# Shaping a helical minibinder against a bacterial barrel protein

The target was an allene oxide cyclase barrel-like domain-containing protein from the bacterial family Comamonadaceae. The sequence used may cover just one domain of it.

Target sequence: MADPLNVQATMVPKEQIKLDFKDGSGHFVLMVRREGTAAGTGLLDGTQIVEFGRHDIIPGVAGDPSGYLVATKGEGNVAYIKWTVRAIFLPGKDGKPELNDNGFWEVVSGTGTFKGLKGAGTLHIKSANPTDRIFILDGQLASQ

The binding site lay mostly on the target's β-strands, where hydrophobic side chains, glycines and charged residues share one surface. The binder was a helical miniprotein of 64 residues.

Starting binder sequence: DEIEEYRREIRELDRELEELQRKIAEASGGDEEEAEELAEEAQEVYQEINEVQAKLRMAEIREQ

Folding the sequences together gives this model.
């Protein structure tokens, strides 16, 4: 049976390594570990979330961020989630390029109460401030 | 089959998004009203791609 998942987590960076291209493009690759807590509806509500992300973006042009989320609920209960984003830039109301940061997520595997967990859905990433991101996950989870 | 239908839909939406981005680039700096209308359309196509990809993933999971 598939159950709805609708959660978000404000993700705070803990470690990062950034490559800035020196070709004038502004292209960067940010390798980051962020932490947060999921809140909303569904099986992952209340879990501690760790992002392992690679944010590869050419500002004003495009990007293809990707990574993992590790959701933990108490001792021994872990869900591993893979995510990808196609970042695009479209003109906003003022005509300037505006980032659109959407993609999808999928459960890879789990342990403990998450053993056999499957699921997929949409991912939306938006800024909470210059460094923190809000990961919004919507979709379905199912136990096999 | 449902999986192939989703894959076909994604391919069509990808082509549509690429064409819209090209048209936006052509309209930018000239017809700003056209560029804004095209950007709104592109946003809708972009969101639909994500929704169909999620449905495709769920369908693939059910087949495994």
């Amino acid at each position: 049976m598939a159950d709805p998942l609708n959660v978000q987590a404000t993700m705070v960076p803990k470690e990062q390594i950034k490559l800035d291209f020196k070709d004038g493009s502004g292209h960067f690759v940010l390798m980051v570990r962020r932490e947060g807590t999921a809140a909303g509806t569904g099986l992952l509500d209340g879990t501690q979330i760790v992002e392992f992300g690679r944010h590869d973006i050419i500002p004003g042009v495009a990007g293809d961020p990707s990574g993992y989320l590790v959701a933990t609920k108490g001792e021994g209960n872990v869900a591993y989630i893979k995510w990808t984003v196609r970042a695009i830039f479209l003109p906003g109301k003022d005509g300037k390029p505006e980032l659109n940061d959407n993609g999808f997520w999928e459960v890879v595997s789990g342990t403990g109460t998450f053993k056999g967990l499957k699921g997929a859905g949409t991912l939306h990433i938006k800024s909470a401030n210059p460094t923190d991101r809000i990961f919004i996950l919507d979709g379905q989870l199912a136990s096999q | 089959d449902e999986i192939e239908e989703y894959r076909r839909e994604i391919r069509e939406l990808d082509r549509e998004l690429e064409e819209l981005q090209r048209k936006i680039a052509e309209a930018s700096g000239g017809d700003e009203e056209e560029a804004e209308e095209l950007a709104e359309e592109a946003q809708e196509v972009y969101q639909e791609i994500n929704e169909v990809q999620a449905k495709l993933r769920m369908a693939e999971i059910r087949e495994q």

At the start, the binder's second helix formed most of the interface, running from the target's Leu90 and Pro91, past Ile88 and Phe104, to Lys118 and Gly119. Binder Arg57, on that helix, formed a salt bridge with target Glu106, and binder Asp14, on the first helix, formed one with target Arg86.

Each round made substitutions in the best design so far, called the parent. All structures and outcomes here come from computational predictions evaluated at the interface, and none was measured.

## Round 1: Ala39Tyr and Gln53Ile

Ala39Tyr and Gln53Ile, both on the second helix, lowered predicted affinity. In the parent, Ala39 rested against target Pro91 and Gln53 against target Phe104. The variant could not be placed reliably on the target, so its contacts offer no explanation. A tyrosine may have been too bulky for the alanine's space, but either substitution could have been responsible. Neither was kept.

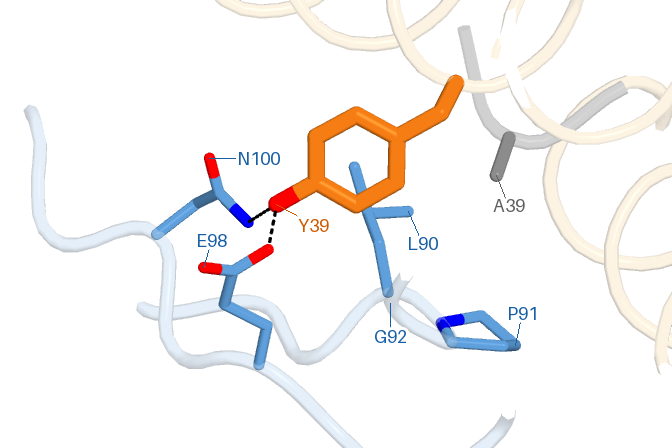
Ala39Tyr, with the old side chain in gray, the new one in orange and target residues, including Leu90, Pro91 and Asn100, in blue. Each close-up shows one of several predicted models, with close polar atoms joined by dashes; the text follows the consensus of the predictions, so the two can differ.

## Round 2: Asp14Ile and Ile24Leu

With Asp14Ile and Ile24Leu on the first helix, predicted affinity fell. Isoleucine has no charge to replace Asp14's salt bridge with target Arg86, and it found no stable contact. Leu24 did not maintain Ile24's packing against target Pro91, and binder Ala39 lost that proline too. The broken charge pair is a plausible cause, though the lost packing may have contributed. The starting design remained the parent.

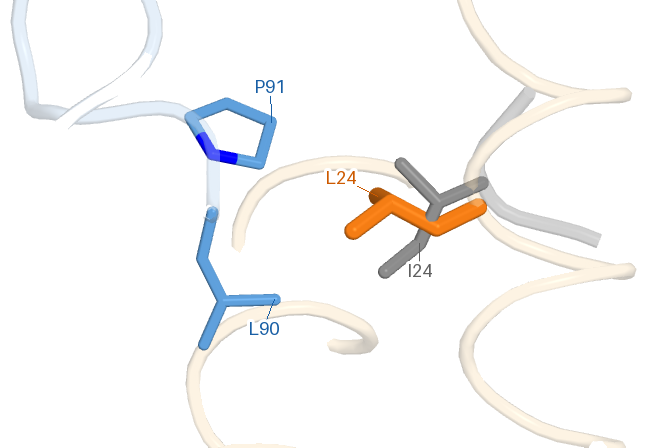
Ile24Leu beside target Leu90 and Pro91.

## Round 3: Leu17Phe and Ala42Val

Leu17Phe and Ala42Val enlarged a side chain on each helix, and predicted affinity rose. Leu17 had only grazed target Arg86, whereas Phe17 packed against both Arg86 and Ile88. An aromatic ring suits such a spot, since it can lie along an arginine while covering a hydrophobic neighbor.

Val42 kept alanine's contact with target Leu90, and binder Ala39 shifted from target Pro91 to Leu90. The ring's new packing seems the likelier source of the gain, but the substitutions were not separated. Both were carried forward.

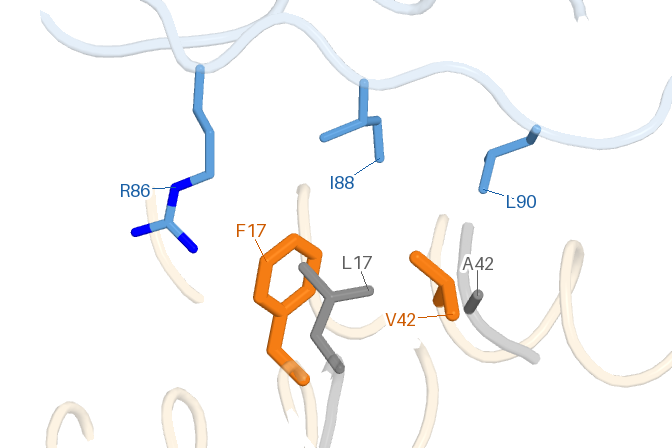
Leu17Phe and Ala42Val with target Arg86, Ile88 and Leu90.

## Round 4: Ala54Lys and Arg57Lys

Ala54Lys and Arg57Lys sent predicted affinity sharply down. The parent's Ala54 sat against target Phe104 and Gly121, while its Arg57 lay on target Phe104 and Ala120 and paired with Glu106.

No dependable binding arrangement emerged for the variant, so any explanation is tentative. A long, charged lysine may fit poorly where alanine approaches a glycine, and lysine at 57 keeps the charge but lacks arginine's flat, hydrogen-bonding guanidinium group. The pair was discarded.

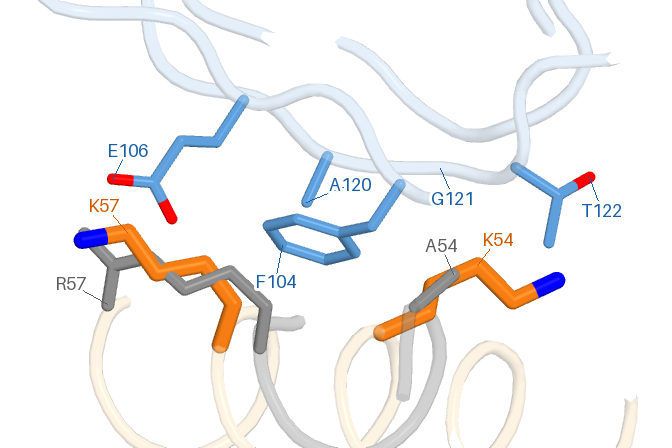
Ala54Lys and Arg57Lys near target Phe104, Glu106, Ala120 and Gly121.

## Round 5: Gln43Leu

Predicted affinity rose with Gln43Leu alone. On the second helix, Gln43 had packed against target Leu90 and hydrogen-bonded to Asn100. Leucine only brushed those residues, and binder Ile24 also lost its packing on target Pro91.

These contacts do not explain the gain. Leucine favors helices and costs less than glutamine to shield from water, which may have helped. Leu43 became part of the parent.

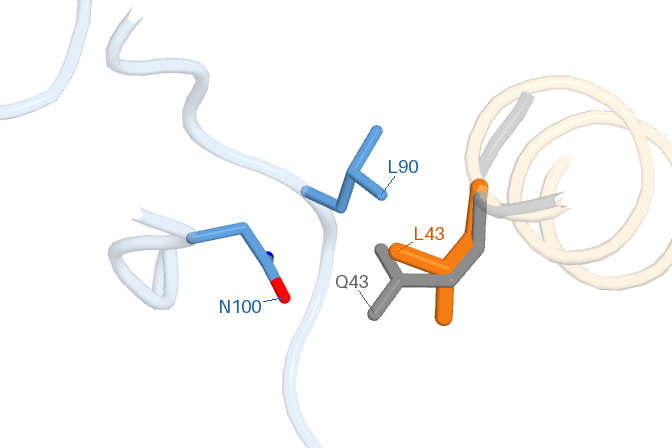
Gln43Leu next to target Leu90 and Asn100.

## Round 6: Val42Ala and Arg57Glu

Val42Ala and Arg57Glu brought a steep fall in predicted affinity. Ala42 still touched target Leu90, and Glu57 still lay against target Phe104. However, the salt bridge to target Glu106 gave way to a close approach between negative charges, and binder Ala54 and Met58 lost packing on target Phe104 and Gln140, respectively. Repulsion probably outweighed the contacts gained elsewhere. The parent stayed as it was.

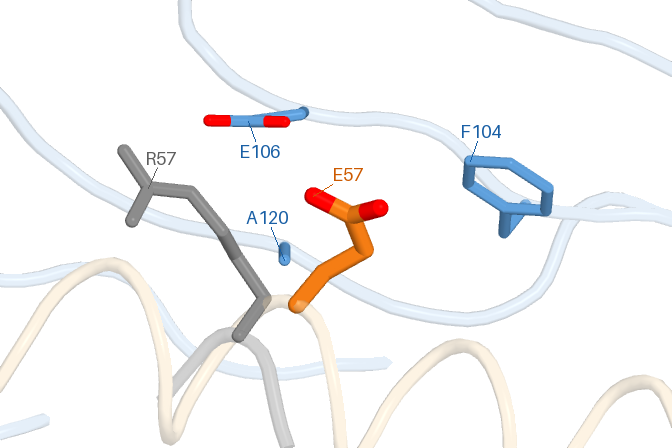
Arg57Glu with target Phe104, Glu106 and Ala120.

## Round 7: Leu43Ile and Tyr46Trp

When Leu43Ile was combined with Tyr46Trp, predicted affinity fell. Tyr46, midway along the second helix, had hydrogen-bonded to the backbone of target Arg86, Asn100 and Asn102. Tryptophan covered the same patch and reached target Asp101, but made none of those bonds.

Ile43 packed more fully against target Leu90 and Asn100 than leucine had. The added packing may have failed to repay the lost hydrogen bonds, since covering polar backbone without offering it a partner is costly. Both substitutions were dropped.

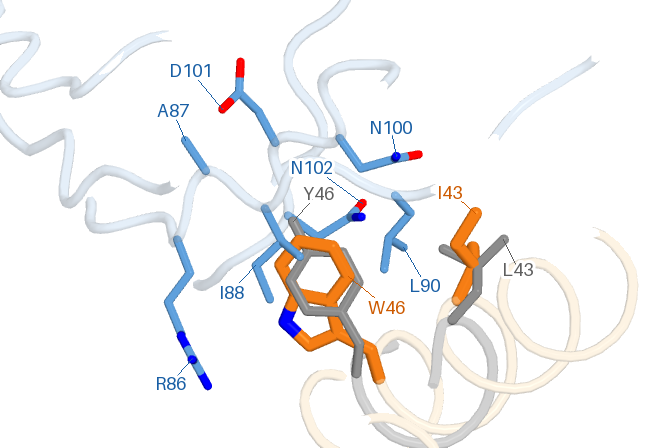
Leu43Ile and Tyr46Trp among target Arg86, Ile88, Leu90, Asn100 and Asn102.

## Round 8: Asp14Glu and Ile24Leu

The conservative pair Asp14Glu and Ile24Leu raised predicted affinity. Glu14 preserved the salt bridge to target Arg86. Ile24 by now only skimmed target Leu90, and Leu24 made similarly faint contact with Leu90 and Pro91.

The contacts changed too little to settle the cause, though glutamate's extra reach may have improved the bridge's geometry. Ile24Leu had also appeared in round 2, so the contrast hints that the charge at 14 mattered. This variant became the parent.

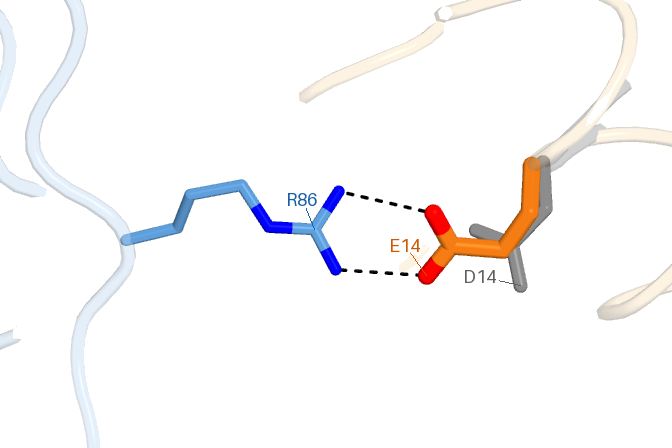
Asp14Glu beside target Arg86.

## Round 9: Phe17Leu and Leu43Tyr

Predicted affinity fell a long way with Phe17Leu and Leu43Tyr. Restoring leucine at 17 traded the ring's packing on target Arg86 and Ile88 for a glancing contact with Arg86, mirroring round 3.

Tyr43 kept leucine's contact with target Leu90 and added Asn100, but binder Tyr46 lost both its packing and its backbone hydrogen bond to that asparagine. The new tyrosine may have crowded its neighbor, so both substitutions could have hurt. Neither was retained.

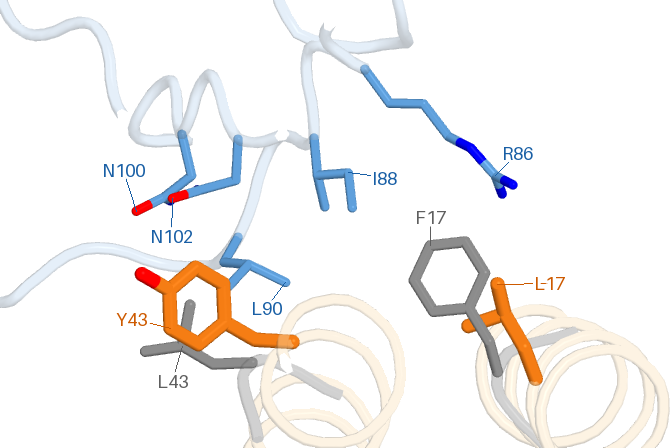
Phe17Leu and Leu43Tyr with target Arg86, Ile88, Leu90 and Asn100.

## Round 10: Val42Leu and Ala54Val

Val42Leu and Ala54Val added bulk to the second helix, and predicted affinity went down. Despite its size, Leu42 made less contact with target Leu90 than valine had. Val54 stayed on target Phe104 and Gly121, but binder Arg57 lost packing against target Glu106, as did binder Met58 against target Ala120. A branched side chain at 54 may have propped the helix away from the strands. The parent was unchanged.

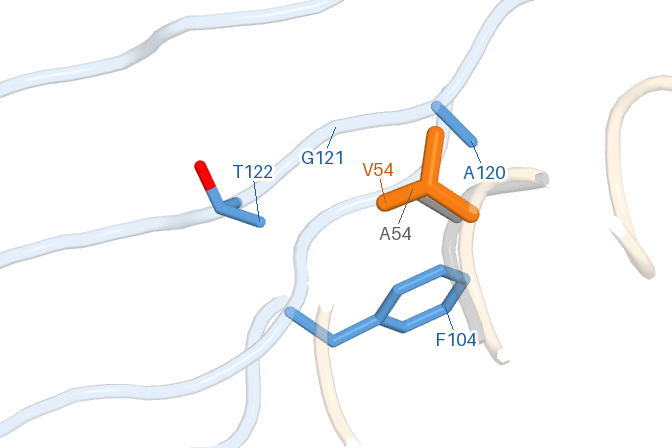
Ala54Val near target Phe104, Ala120, Gly121 and Thr122.

## Round 11: Val42Ala and Arg57Glu

Val42Ala and Arg57Glu were tried again, now on the parent carrying Glu14 and Leu24, and predicted affinity dropped sharply. This time the prediction gave no trustworthy placement to inspect. The parent's Arg57 had both packed against and paired with target Glu106, so charge reversal remained the likeliest cause, as in round 6. The pair was again rejected.

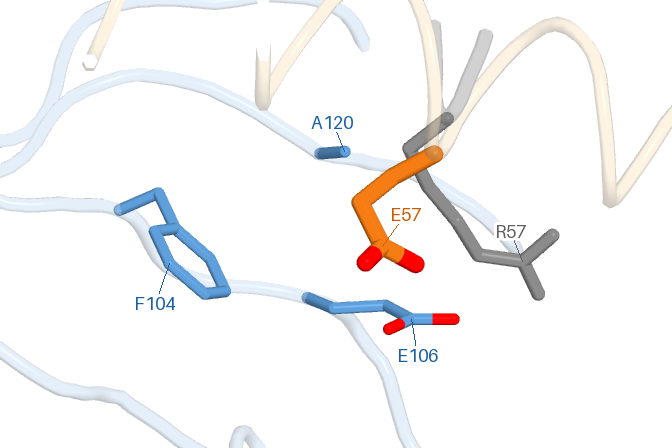
Arg57Glu alongside target Phe104, Glu106 and Ala120.

## Round 12: Glu16Lys

Glu16Lys left predicted affinity essentially unchanged. Neither side chain at this first-helix position made lasting contact with the target, which probably explains why reversing a charge mattered so little here. The parent kept Glu16.

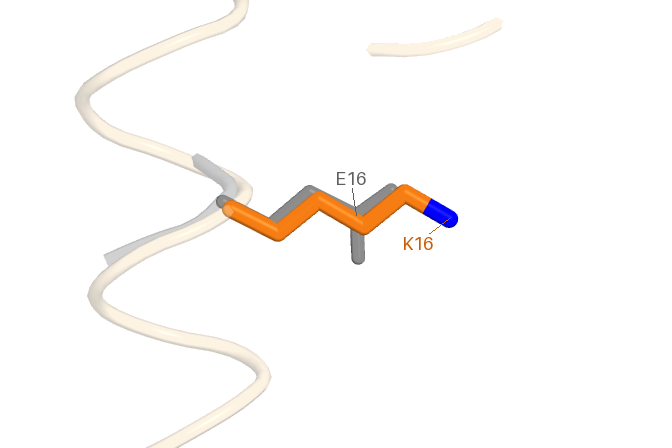
Glu16Lys, with no target residue close enough to be drawn.

## Round 13: Leu24Tyr, Tyr46Asp and Gln53His

Together, Leu24Tyr, Tyr46Asp and Gln53His raised predicted affinity. Asp46 gave up tyrosine's backbone hydrogen bonds but formed a salt bridge with target Arg86 while still touching Ile88. That arginine now had both Glu14 and Asp46 of the binder as partners. Unlike tryptophan in round 7, aspartate offered a charge pair in exchange for the lost bonds, which may explain the different result.

Tyr24 packed on target Leu90, which leucine had hardly reached, and His53 kept glutamine's contact with target Phe104. Binder Val42 moved from target Leu90 to Ile88, and binder Leu43 also gained contact with that isoleucine. No substitution can be credited alone, and all three were carried forward.

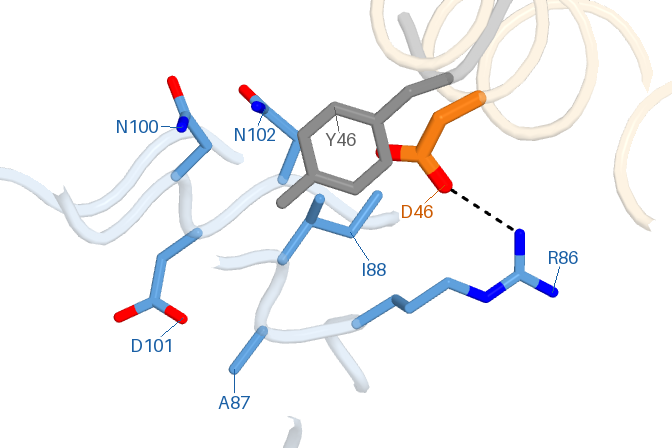
Tyr46Asp with target Arg86, Ile88, Asn100 and Asn102.

## Round 14: Asp46Asn, Asn50Gly and His53Asn

A fall in predicted affinity followed Asp46Asn, Asn50Gly and His53Asn. Asn46 hydrogen-bonded to the side chain and backbone of target Arg86, but lost the salt bridge and the packing on Ile88. Asn50 had rested on target Gly103, where Gly50 made only faint contact, while Asn53 stayed on target Phe104 as histidine had. The neutralized charge and reduced packing could each have contributed. The parent stood.

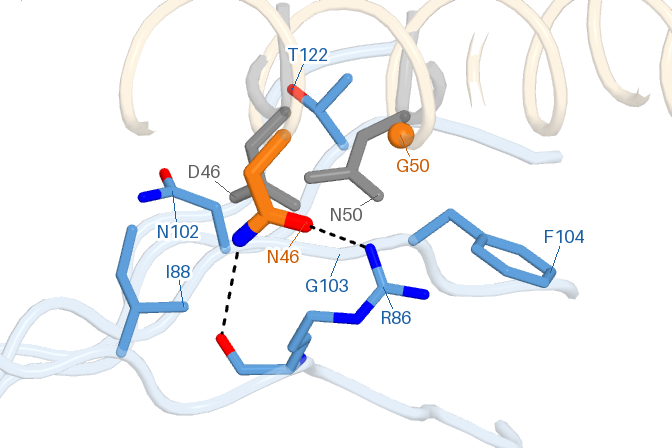
Asp46Asn and Asn50Gly near target Arg86, Ile88, Gly103 and Phe104.

## Round 15: Asp46Asn and Asn50Gln

Pairing Asp46Asn with Asn50Gln also lowered predicted affinity. Packing was preserved this time: Asn46 touched target Arg86 and Ile88, and Gln50 reached target Asn102 as well as Gly103. The clearest loss was the salt bridge to target Arg86, replaced by a hydrogen bond. With round 14, this suggests that aspartate's charge mattered, although Asp46Asn was never tested alone. Neither substitution was adopted.

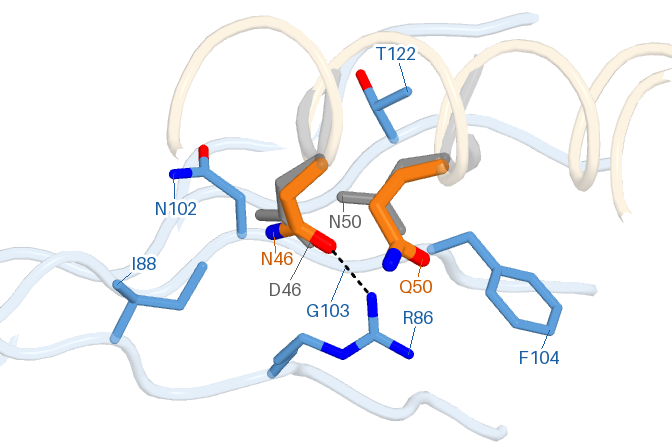
Asp46Asn and Asn50Gln with target Arg86, Ile88, Asn102 and Gly103.

## Round 16: Asn50Gly and Glu51Pro

With Asn50Gly and Glu51Pro, predicted affinity held about level. Gly50 loosened the contact with target Gly103, while Pro51 packed against target Thr122, which glutamate had only grazed. Binder Ala54 gained target Ala120, but binder Val42 and Leu43 lost target Ile88. These shifts may have canceled out. Glycine and proline usually destabilize helices, though no net penalty appeared here. The parent was retained.

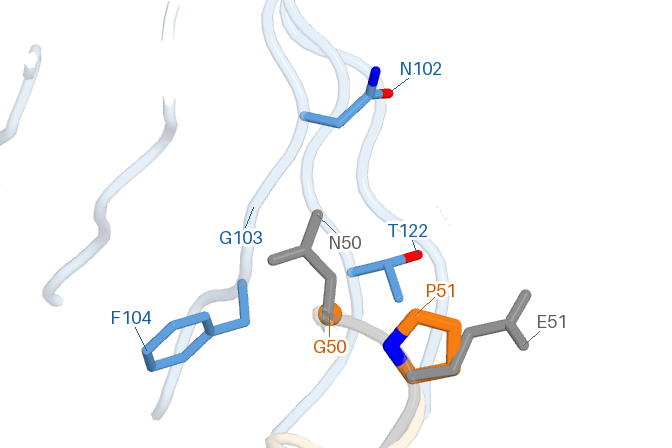
Asn50Gly and Glu51Pro beside target Asn102, Gly103, Phe104 and Thr122.

## The final design

The best design came from round 13, and its predicted affinity was far above that of the starting binder, with a confidently modeled interface. Relative to the start, it carried Asp14Glu, Leu17Phe, Ile24Tyr, Ala42Val, Gln43Leu, Tyr46Asp and Gln53His.

Final binder sequence: DEIEEYRREIRELEREFEELQRKYAEASGGDEEEAEELAEEVLEVDQEINEVHAKLRMAEIREQ

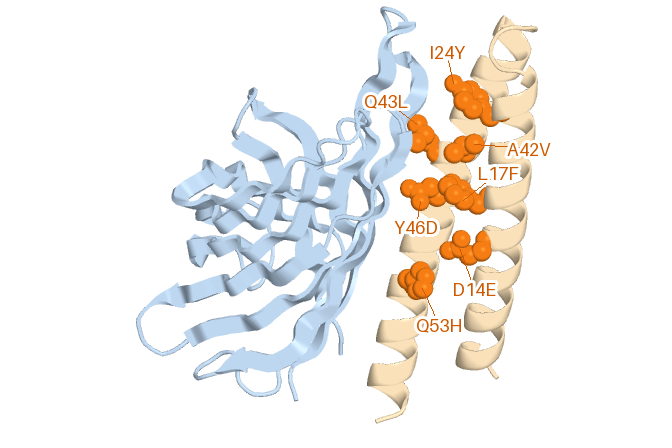
The final complex, with the target in pale blue, the binder in pale orange and side chains that differ from the start as orange spheres.

## What this target wants from a binder

The predictions favor complementary charges at two places. Target Arg86 was best served by acidic residues at binder positions 14 and 46, with phenylalanine at 17 lying across it and Ile88. Target Glu106 was best matched by arginine at binder position 57.

Around target Ile88 and Leu90, they favor modest hydrophobic side chains on the binder's second helix (Ala39, Val42 and Leu43), joined by Tyr24 from the first. Farther along, they favor keeping binder position 54 small opposite target Gly121, with binder His53 against target Phe104. Binder Met58 and Ile61 covered the area around target Gly119 but were never varied.

The predictions argue against removing the acids near target Arg86, placing an acid opposite target Glu106, giving up the binder's ring at 17, or going larger than alanine at 39 and 54 or valine at 42. Most of these preferences are inferred from combined substitutions, and Gln43Leu was the only one shown to raise predicted affinity on its own.